# Side-chain replacements in a nanobody modelled against a cyanovirin-N domain protein

The target was a cyanovirin-N domain-containing protein from unclassified Betaproteobacteria, possibly represented by a single domain, and the binder was a 113-residue nanobody. All structures were computed, and changes in binding reflect how a structure prediction model rated each interface, not measurements.

Target sequence: MSNSLKISILSAIMLQIPCGHATDTNCKLTVNGGIGMNGACTFNAETGEFSDGLLKTACRSGMAECHPDDLEVIRGGVFGHIVAKDGTWEFCWNNGGYTEINECFEGLRREYSCWLKPHKVVFCVDQ

Starting nanobody: EVQLVESGGGVVQPGGSLRLSCVASRIKVSHVGIAWYRQTPGNQRDWLATIILSFKIAYADSVKGRFTVSRDNAKNTVYLQMNSLRPEDTALYYCRDLVYGYWGQGTLVTVSS

Folding the sequences together gives this model.
């Protein structure tokens, strides 16, 4: 997470690598009728991973690098994944703001740019 | 009980490569963040790399460009690929989960001619 190396590597990656991994796009997510995401997100179509634009990490202590007695924690935001499982799809997420994925739904079907389980989950990614 | 088990350490010559594995049980590596550390005798553990998502990865300056972290969710395993190894990379290597803070027991890497 060095500023100098971060700038050099991120610039080279963004300018030279095709967007076949993670892309910035828009996501819509509702879970049990509540809005989980509606707006800017990052989505990796190969891994099914996603996060909203509010997802951050930081050392709990606020230092630039985490001391071994500190933890790099997830702070705010929404993240999770949508993956193929047993002929259907599994959606898992952190329930917004939690530091780990802690809720999963199985048996979603894919319809165009969305994955859904009626009355439980609708997750859509602009392509 | 959460367990993390490192493996893949060994003796290698300078310039060589090794891949370390961190196999987790009773937690899913897809649900938590995992970090790698190393330690030499008499010193604190040094942070090396963290993976939270495939697009949320960070490296310490001392290993950036030489080490790569990845994971295989089906095997519940996080990897540390170490290339261009140097004698100063000789250390005991640990993985750690970033939610509960558990450590593995470590795997020894020795880089010597």
């Amino acid at each position: 997470m060095s500023n100098s190396l971060k700038i050099s590597i991120l610039s080279a990656i963004m300018l030279q690598i095709p967007c076949g991994h993670a892309t910035d796009t828009n996501c819509k997510l509702t879970v049990n009728g509540g809005i989980g995401m509606n707006g800017a997100c990052t989505f990796n179509a190969e891994t099914g991973e996603f996060s909203d634009g509010l997802l951050k990490t930081a050392c709990r202590s606020g230092m630039a690098e985490c001391h071994p007695d500190d933890l790099e924690v997830i702070r705010g935001g929404v993240f999770g994944h949508i993956v193929a499982k047993d002929g259907t799809w599994e959606f898992c997420w952190n329930n917004g703001g939690y530091t780990e994925i802690n809720e999963c739904f199985e048996g979603l079907r894919r319809e165009y740019s969305c994955w859904l389980k009626p009355h439980k989950v609708v997750f859509c990614v602009d392509q | 009980e959460v367990q993390l088990v490192e493996s893949g350490g060994g003796v290698v010559q300078p310039g060589g490569s090794l891949r370390l594995s961190c196999v987790a049980s009773r937690i899913k590596v897809s649900h938590v963040g995992i970090a790698w550390y190393r330690q030499t005798p008499g010193n604190q553990r040094d942070w090396l790399a963290t993976i939270i998502l495939s697009f949320k990865i960070a490296y310490a300056d001392s290993v950036k460009g030489r080490f790569t972290v990845s994971r295989d969710n089906a095997k519940n395993t996080v990897y540390l690929q170490m290339n261009s190894l140097r004698p100063e990379d000789t250390a005991l290597y640990y993985c750690r989960d970033l939610v509960y803070g558990y450590w593995g027991q470590g795997t020894l890497v020795t880089v010597s001619s």

Numbering runs sequentially along each chain, not by an antibody scheme. At the start, the nanobody's CDR2 lay against the target strand containing Glu49, with binder Phe55 touching target Ala22, Thr42, Asn44, Glu49, Phe50 and Ser51. Binder Ser54 hydrogen-bonded to target Asn44 and Glu49, and framework Arg71 formed a salt bridge with that glutamate. CDR1 and CDR3 met the target loop at Glu100 and Ile101, while framework Tyr37 rested on target Pro68.

Each mutant was made from, and compared with, the best design so far, called the template. Replacements always refer to the binder.

## Val32→Arg and Thr50→Val

This mutant ranked higher and became the template. In CDR1, Val32 had grazed target Glu100, and Arg32 grazed Thr99 as well. In CDR2, Val50 brushed target Thr57, where threonine had made no steady contact. The pose shifted, giving binder Gly33 a backbone hydrogen bond with target Thr99, although binder Tyr100 lost its bond to target Glu100 and binder Asp46 approached the like-charged target Glu65. The new backbone pairing may have outweighed these costs, but neither replacement could be credited alone.

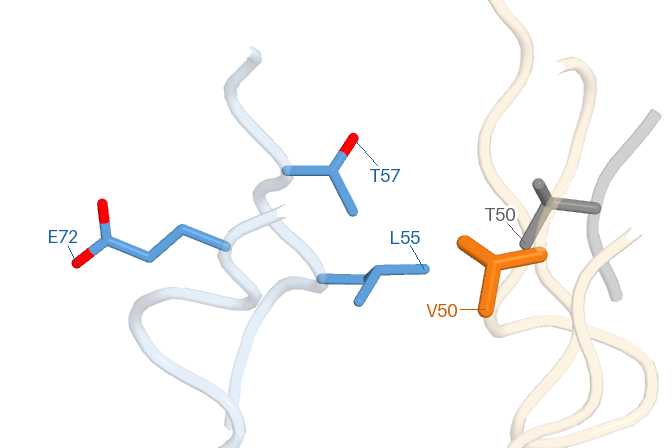
Thr50→Val near target Leu55, Thr57 and Glu72, with the old side chain gray, the new one orange and target residues blue. Only one of the repeated predictions is pictured each time, with dashes for its possible hydrogen bonds; the text follows the consensus of the predictions, so the two can differ.

## Ile52→Val and Phe55→Tyr

Predicted binding was far weaker with these CDR2 replacements. In the template, Ile52 lay against target Phe79 and Thr99, and Phe55 covered the patch around target Phe50. The model could not place the mutant reliably, leaving the effects of the shorter chain and the added hydroxyl unresolved.

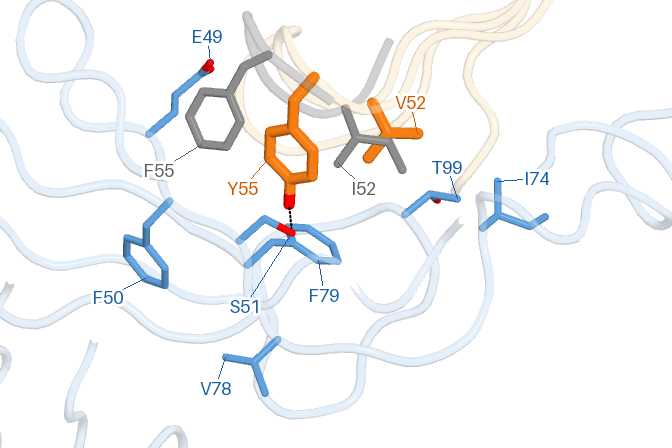
Phe55→Tyr and Ile52→Val near target Glu49, Phe50, Phe79 and Thr99.

## Ile52→Val and Ser54→Tyr

The mutant ranked far lower, and its position on the target was uncertain. Besides trimming Ile52, it exchanged a small CDR2 serine, hydrogen-bonded to target Glu49, for a bulky ring that probably could not keep the same geometry.

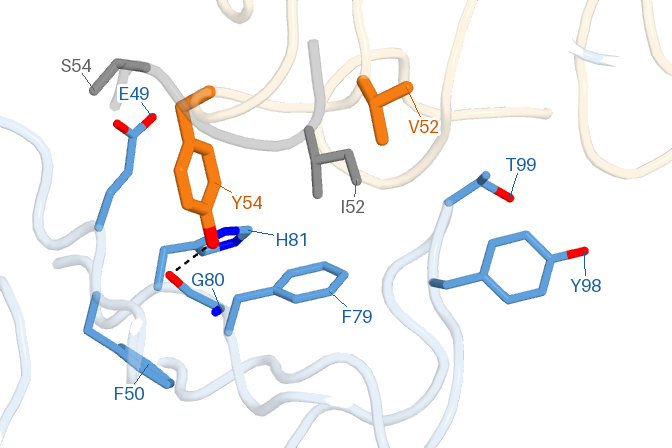
Ser54→Tyr and Ile52→Val near target Glu49, Phe79 and Thr99.

## Lys56→Leu

Leucine at this CDR2 position gave stronger predicted binding and was carried forward. Lys56 had hydrogen-bonded to target Ser51 and touched Leu55. Leu56 gave up the bond but contacted both target Leu54 and Leu55, suggesting that this nonpolar surface suited a hydrocarbon side chain better than a charged one.

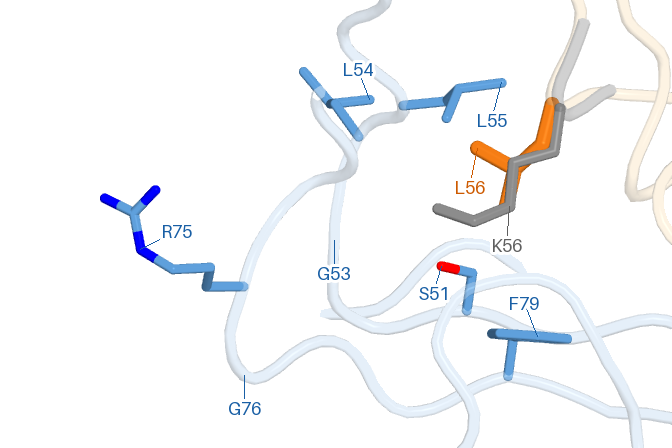
Lys56→Leu beside target Ser51, Leu54 and Leu55.

## His31→Tyr

By the model, this CDR1 mutant was less likely to bind. Tyr31 kept the histidine's packing and backbone hydrogen bond with target Ile101, and also reached target His81. The contacts did not explain the decline.

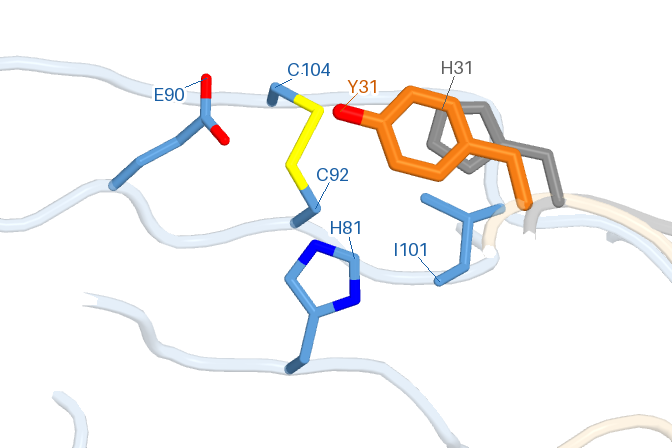
His31→Tyr beside target His81 and Ile101.

## Leu56→Asp and Ile57→Val

These CDR2 replacements yielded a design expected to be a weaker binder. Asp56 retained target Leu55 but lost Leu54, while position 57 only skimmed Leu55 before and after. A carboxylate beside nonpolar residues was a plausible cost, despite closer packing of binder Arg32 on target Glu100.

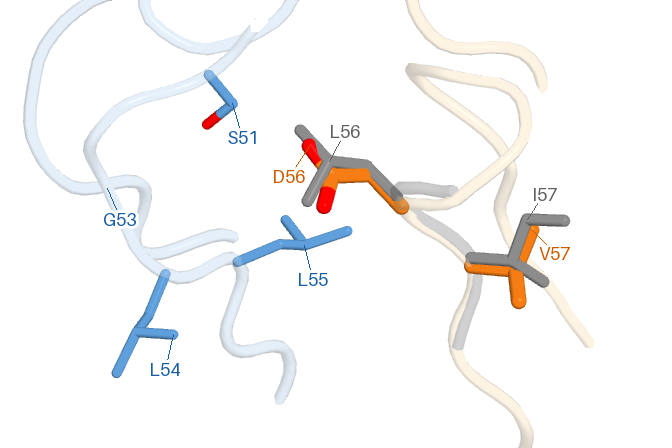
Leu56→Asp and Ile57→Val near target Leu54 and Leu55.

## Arg96→Ile and Leu98→Trp

This CDR3 mutant ranked far lower. Ile96 lost the arginine's contact with target Pro68, while Trp98, like leucine, lay against target Thr99. The pose moved, and binder Arg32 gained a salt bridge with target Glu100, but Thr99 lost its backbone bond to binder Gly33 and its packing with Ile52. The larger ring may have contributed to this displacement.

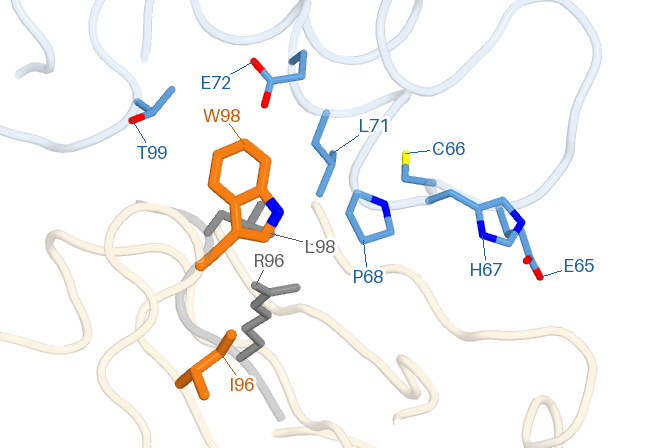
Leu98→Trp and Arg96→Ile near target Pro68, Leu71 and Thr99.

## Gly33→Thr and Ile57→Ser

Predicted binding became much weaker. In CDR1, Gly33 had paired backbone to backbone with target Thr99, whereas Thr33 bonded to that backbone through its side chain. Ser57 lost a marginal contact with target Leu55. The pose shifted and binder Ile52 left Thr99, hinting that position 33 had little room for a side chain.

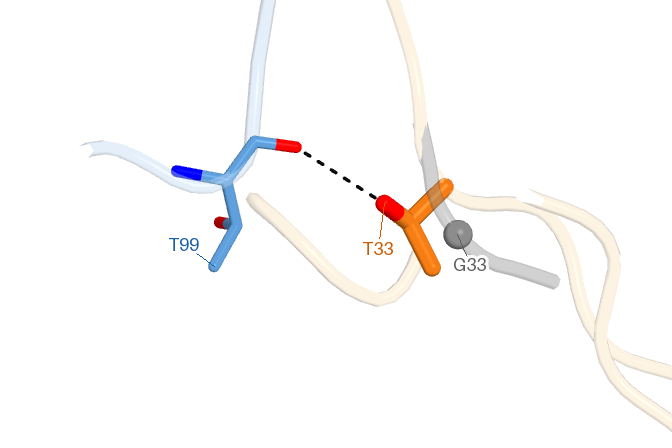
Gly33→Thr beside target Thr99.

## Ser30→Asp and Leu56→Ile

The model made this mutant far less likely to bind. CDR1 position 30 only grazed target His81 and Ile101 with either residue. Ile56, which branches nearer the backbone than leucine, kept target Leu55 but lost Leu54. These small differences did not account for so large a fall.

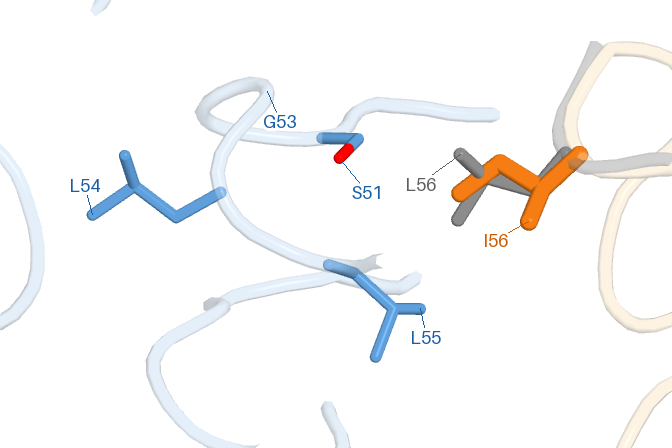
Leu56→Ile near target Leu54 and Leu55.

## Ile52→Tyr and Phe55→Asp

The pair ranked far lower, with no dependable binding arrangement. Ile52 had fitted against target Leu55, Phe79 and Thr99, where tyrosine may have been too large. Asp55 replaced a broad aromatic surface with a negative charge, at a position that had touched target Glu49.

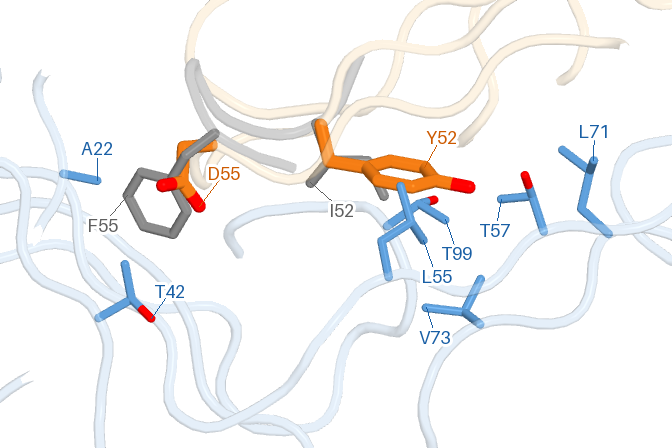
Ile52→Tyr and Phe55→Asp laid onto the template's pose, near target Ala22, Thr42, Leu55 and Thr99.

## Phe55→Tyr

This replacement alone made predicted binding far weaker. Tyr55 hydrogen-bonded to the backbone of target Phe50 and Ser51, but of the phenylalanine's packing partners it kept only Ser51. The pose shifted, and binder Leu53 lost target Glu49. Accommodating the hydroxyl apparently unseated the ring, and the new bonds did not compensate.

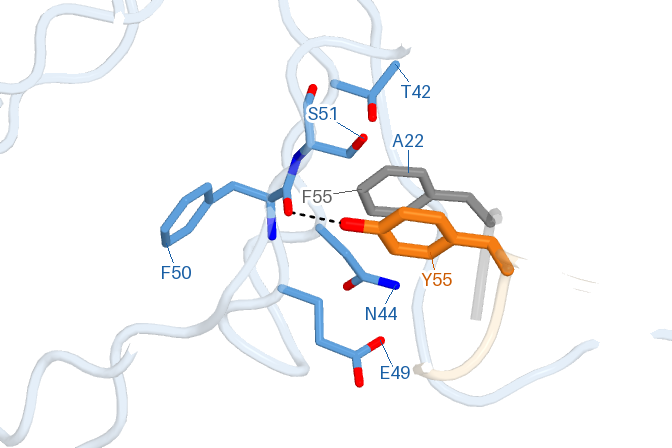
Phe55→Tyr near target Asn44, Glu49, Phe50 and Ser51.

## His31→Tyr and Phe55→Tyr

The combination was expected to be a much weaker binder and could not be positioned with confidence. It altered both the residue paired with target Ile101 and the ring on the Phe50 patch, and each replacement had already ranked lower alone.

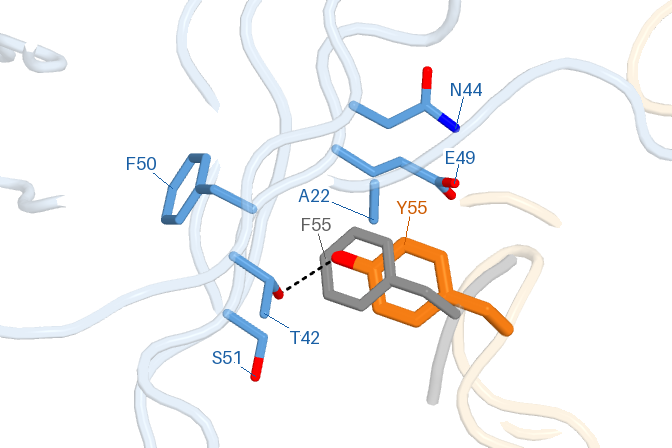
Phe55→Tyr near target Ala22, Thr42 and Phe50.

## Leu53→Met and Leu56→Ile

This CDR2 mutant ranked far below the template. Met53 kept the leucine's contacts with target Glu49 and Phe79 and added Gly80. However, Ile56 again lost target Leu54, and binder Phe55 lost target Asn44. Both Ile56 mutants fell steeply, suggesting that shape mattered there as well as hydrophobicity, although isoleucine was never tested alone.

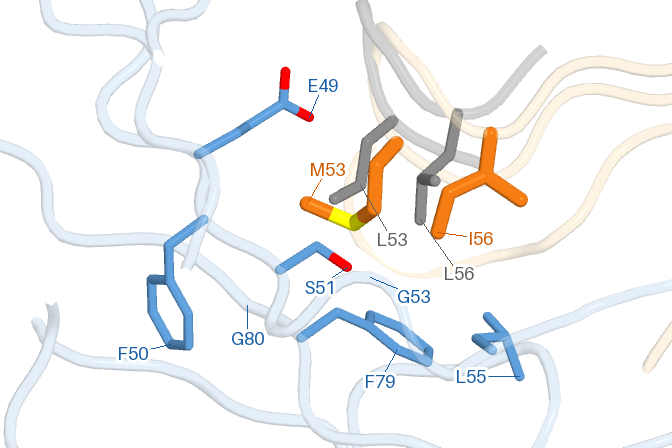
Leu53→Met and Leu56→Ile near target Glu49, Leu55, Phe79 and Gly80.

## Ile52→Thr and Phe55→Met

Binding was much less likely by the model, which found no reliable placement. Thr52 put a smaller, polar group where isoleucine had met target Leu55, Phe79 and Thr99, and Met55 substituted a flexible chain for the flat ring. Either could have loosened CDR2.

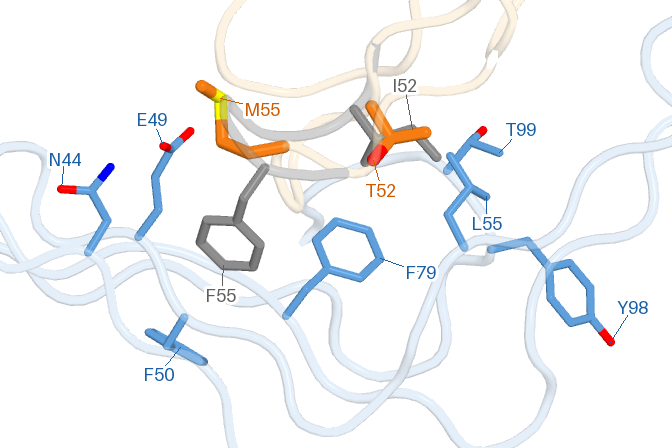
Phe55→Met and Ile52→Thr laid onto the template's pose, near target Glu49, Phe50, Phe79 and Thr99.

## Ile52→Leu and Val99→Ser

This mutant was expected to be a stronger binder and became the template. Leu52 kept target Phe79 and Thr99 while releasing Leu55. In CDR3, Ser99 preserved the valine's packing on target Glu100 and added a hydrogen bond to it. A hydroxyl plausibly suited that acidic neighbour better, but the two contributions were not separated.

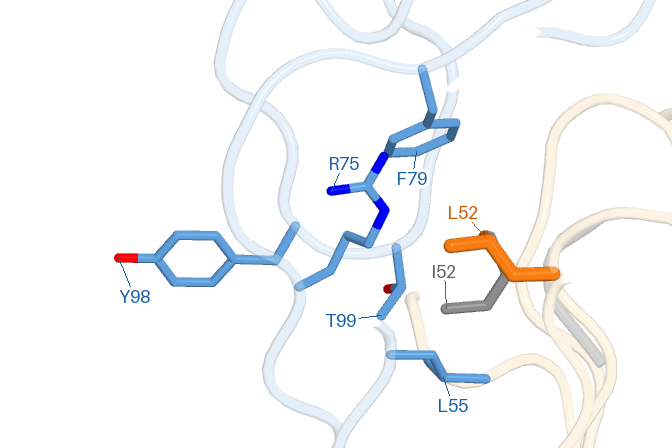
Ile52→Leu near target Leu55, Phe79 and Thr99.

## Gly33→Thr and Leu53→Ile

The design ranked far lower. Thr33 kept the backbone pairing with target Thr99 and added side-chain contacts to it, while Ile53 kept target Glu49 but lost Phe79. The pose shifted, separating binder Trp47 from target Thr57 and Leu71, and binder Leu52 from Thr99. As in the earlier Thr33 mutant, the added bulk may have displaced position 52.

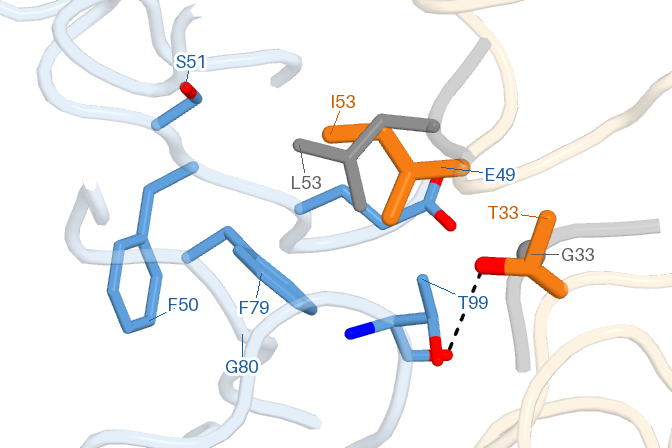
Leu53→Ile and Gly33→Thr near target Glu49, Phe79 and Thr99.

## His31→Phe and Phe55→Asp

Far weaker binding was predicted, and no trustworthy pose emerged. Phe31 removed the polar ring atoms beside target Ile101, while Asp55 again exchanged aromatic packing for a charge that target Glu49 would probably repel.

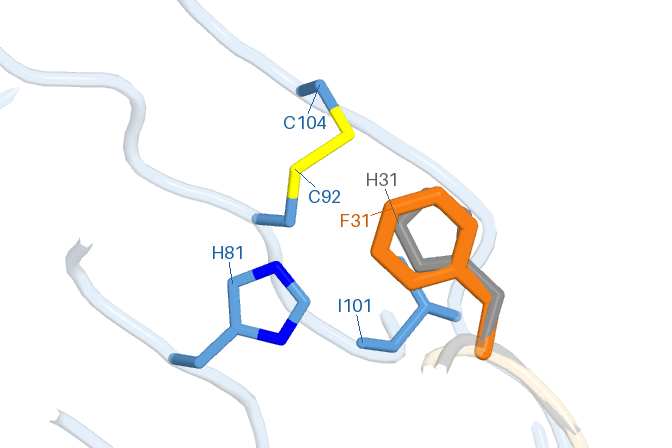
His31→Phe laid onto the template's pose, near target His81 and Ile101.

## Ser30→Asp and Phe55→Val

This mutant ranked lower. Asp30, like serine, made only glancing contact with target His81 and Ile101. Val55 held target Glu49, Phe50 and Ser51 but no longer reached Ala22, Thr42 or Asn44, so incomplete coverage of the patch was the likelier cause.

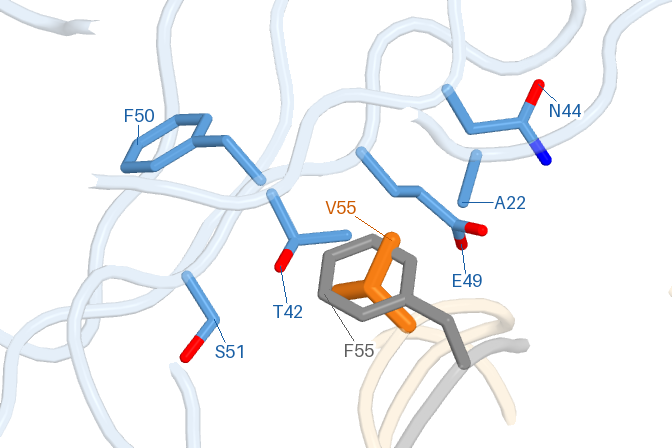
Phe55→Val near target Ala22, Thr42, Asn44 and Phe50.

## Phe55→Leu

With leucine here, predicted binding was weaker. Like valine, it kept target Glu49, Phe50 and Ser51 and lost Ala22, Thr42 and Asn44. Small packing gains by binder Leu53 and Leu56 did not make up the difference. A nonpolar chain seemed able to hold the pose without matching the ring's reach.

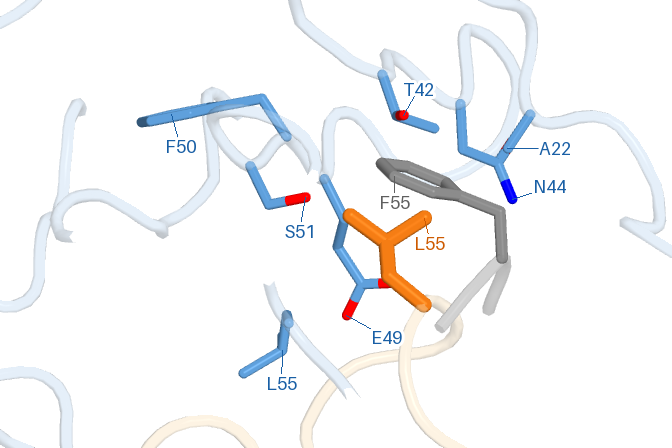
Phe55→Leu near target Asn44, Glu49, Phe50 and Ser51.

## Final design and the target's preferences

The best design carried Val32→Arg, Thr50→Val, Ile52→Leu, Lys56→Leu and Val99→Ser. It ranked far higher than the start, with a confidently predicted interface.

Final nanobody: EVQLVESGGGVVQPGGSLRLSCVASRIKVSHRGIAWYRQTPGNQRDWLAVILLSFLIAYADSVKGRFTVSRDNAKNTVYLQMNSLRPEDTALYYCRDLSYGYWGQGTLVTVSS

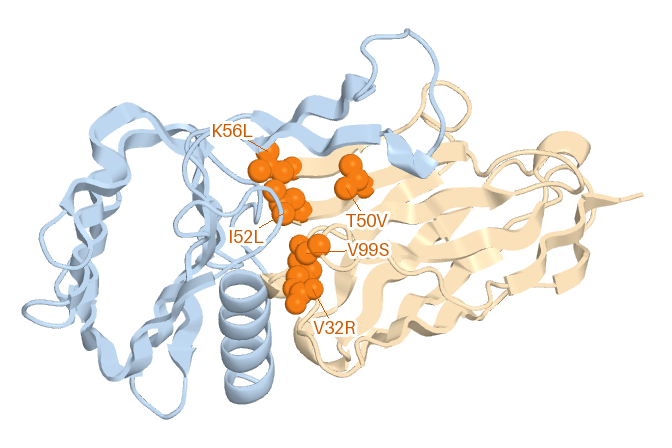
The whole final complex, with the target pale blue, the binder pale orange and side chains that differ from the start as orange spheres.

The predictions favored an interface centred on CDR2. Binder position 55 preferred phenylalanine, broad enough to span the target patch from Ala22 to Ser51 and free of a hydroxyl. Leucines at 52 and 53 covered target Phe79, and leucine at 56 lay on target Leu55. Target Glu49 was served by a small hydrogen-bonding residue, Ser54, and a positive partner, Arg71.

At the target's Thr99 to Ile101 loop, the model favored backbone pairing through binder Gly33 and His31, with Ser99 bonding to Glu100. Binder Tyr37, Arg45 and Trp103 packed around target Pro68, and Arg96 formed a salt bridge with Asp69, although these contacts were not tested individually.

The replacements most clearly disfavored were tyrosine or leucine at 55 and tyrosine at 31. On the evidence of paired replacements only, the predictions also argued against threonine at 33, isoleucine or aspartate at 56, aspartate at 55, and extra bulk at 52, 54 or 98. New hydrogen bonds did not help when the pose shifted and the packing of CDR2 was lost.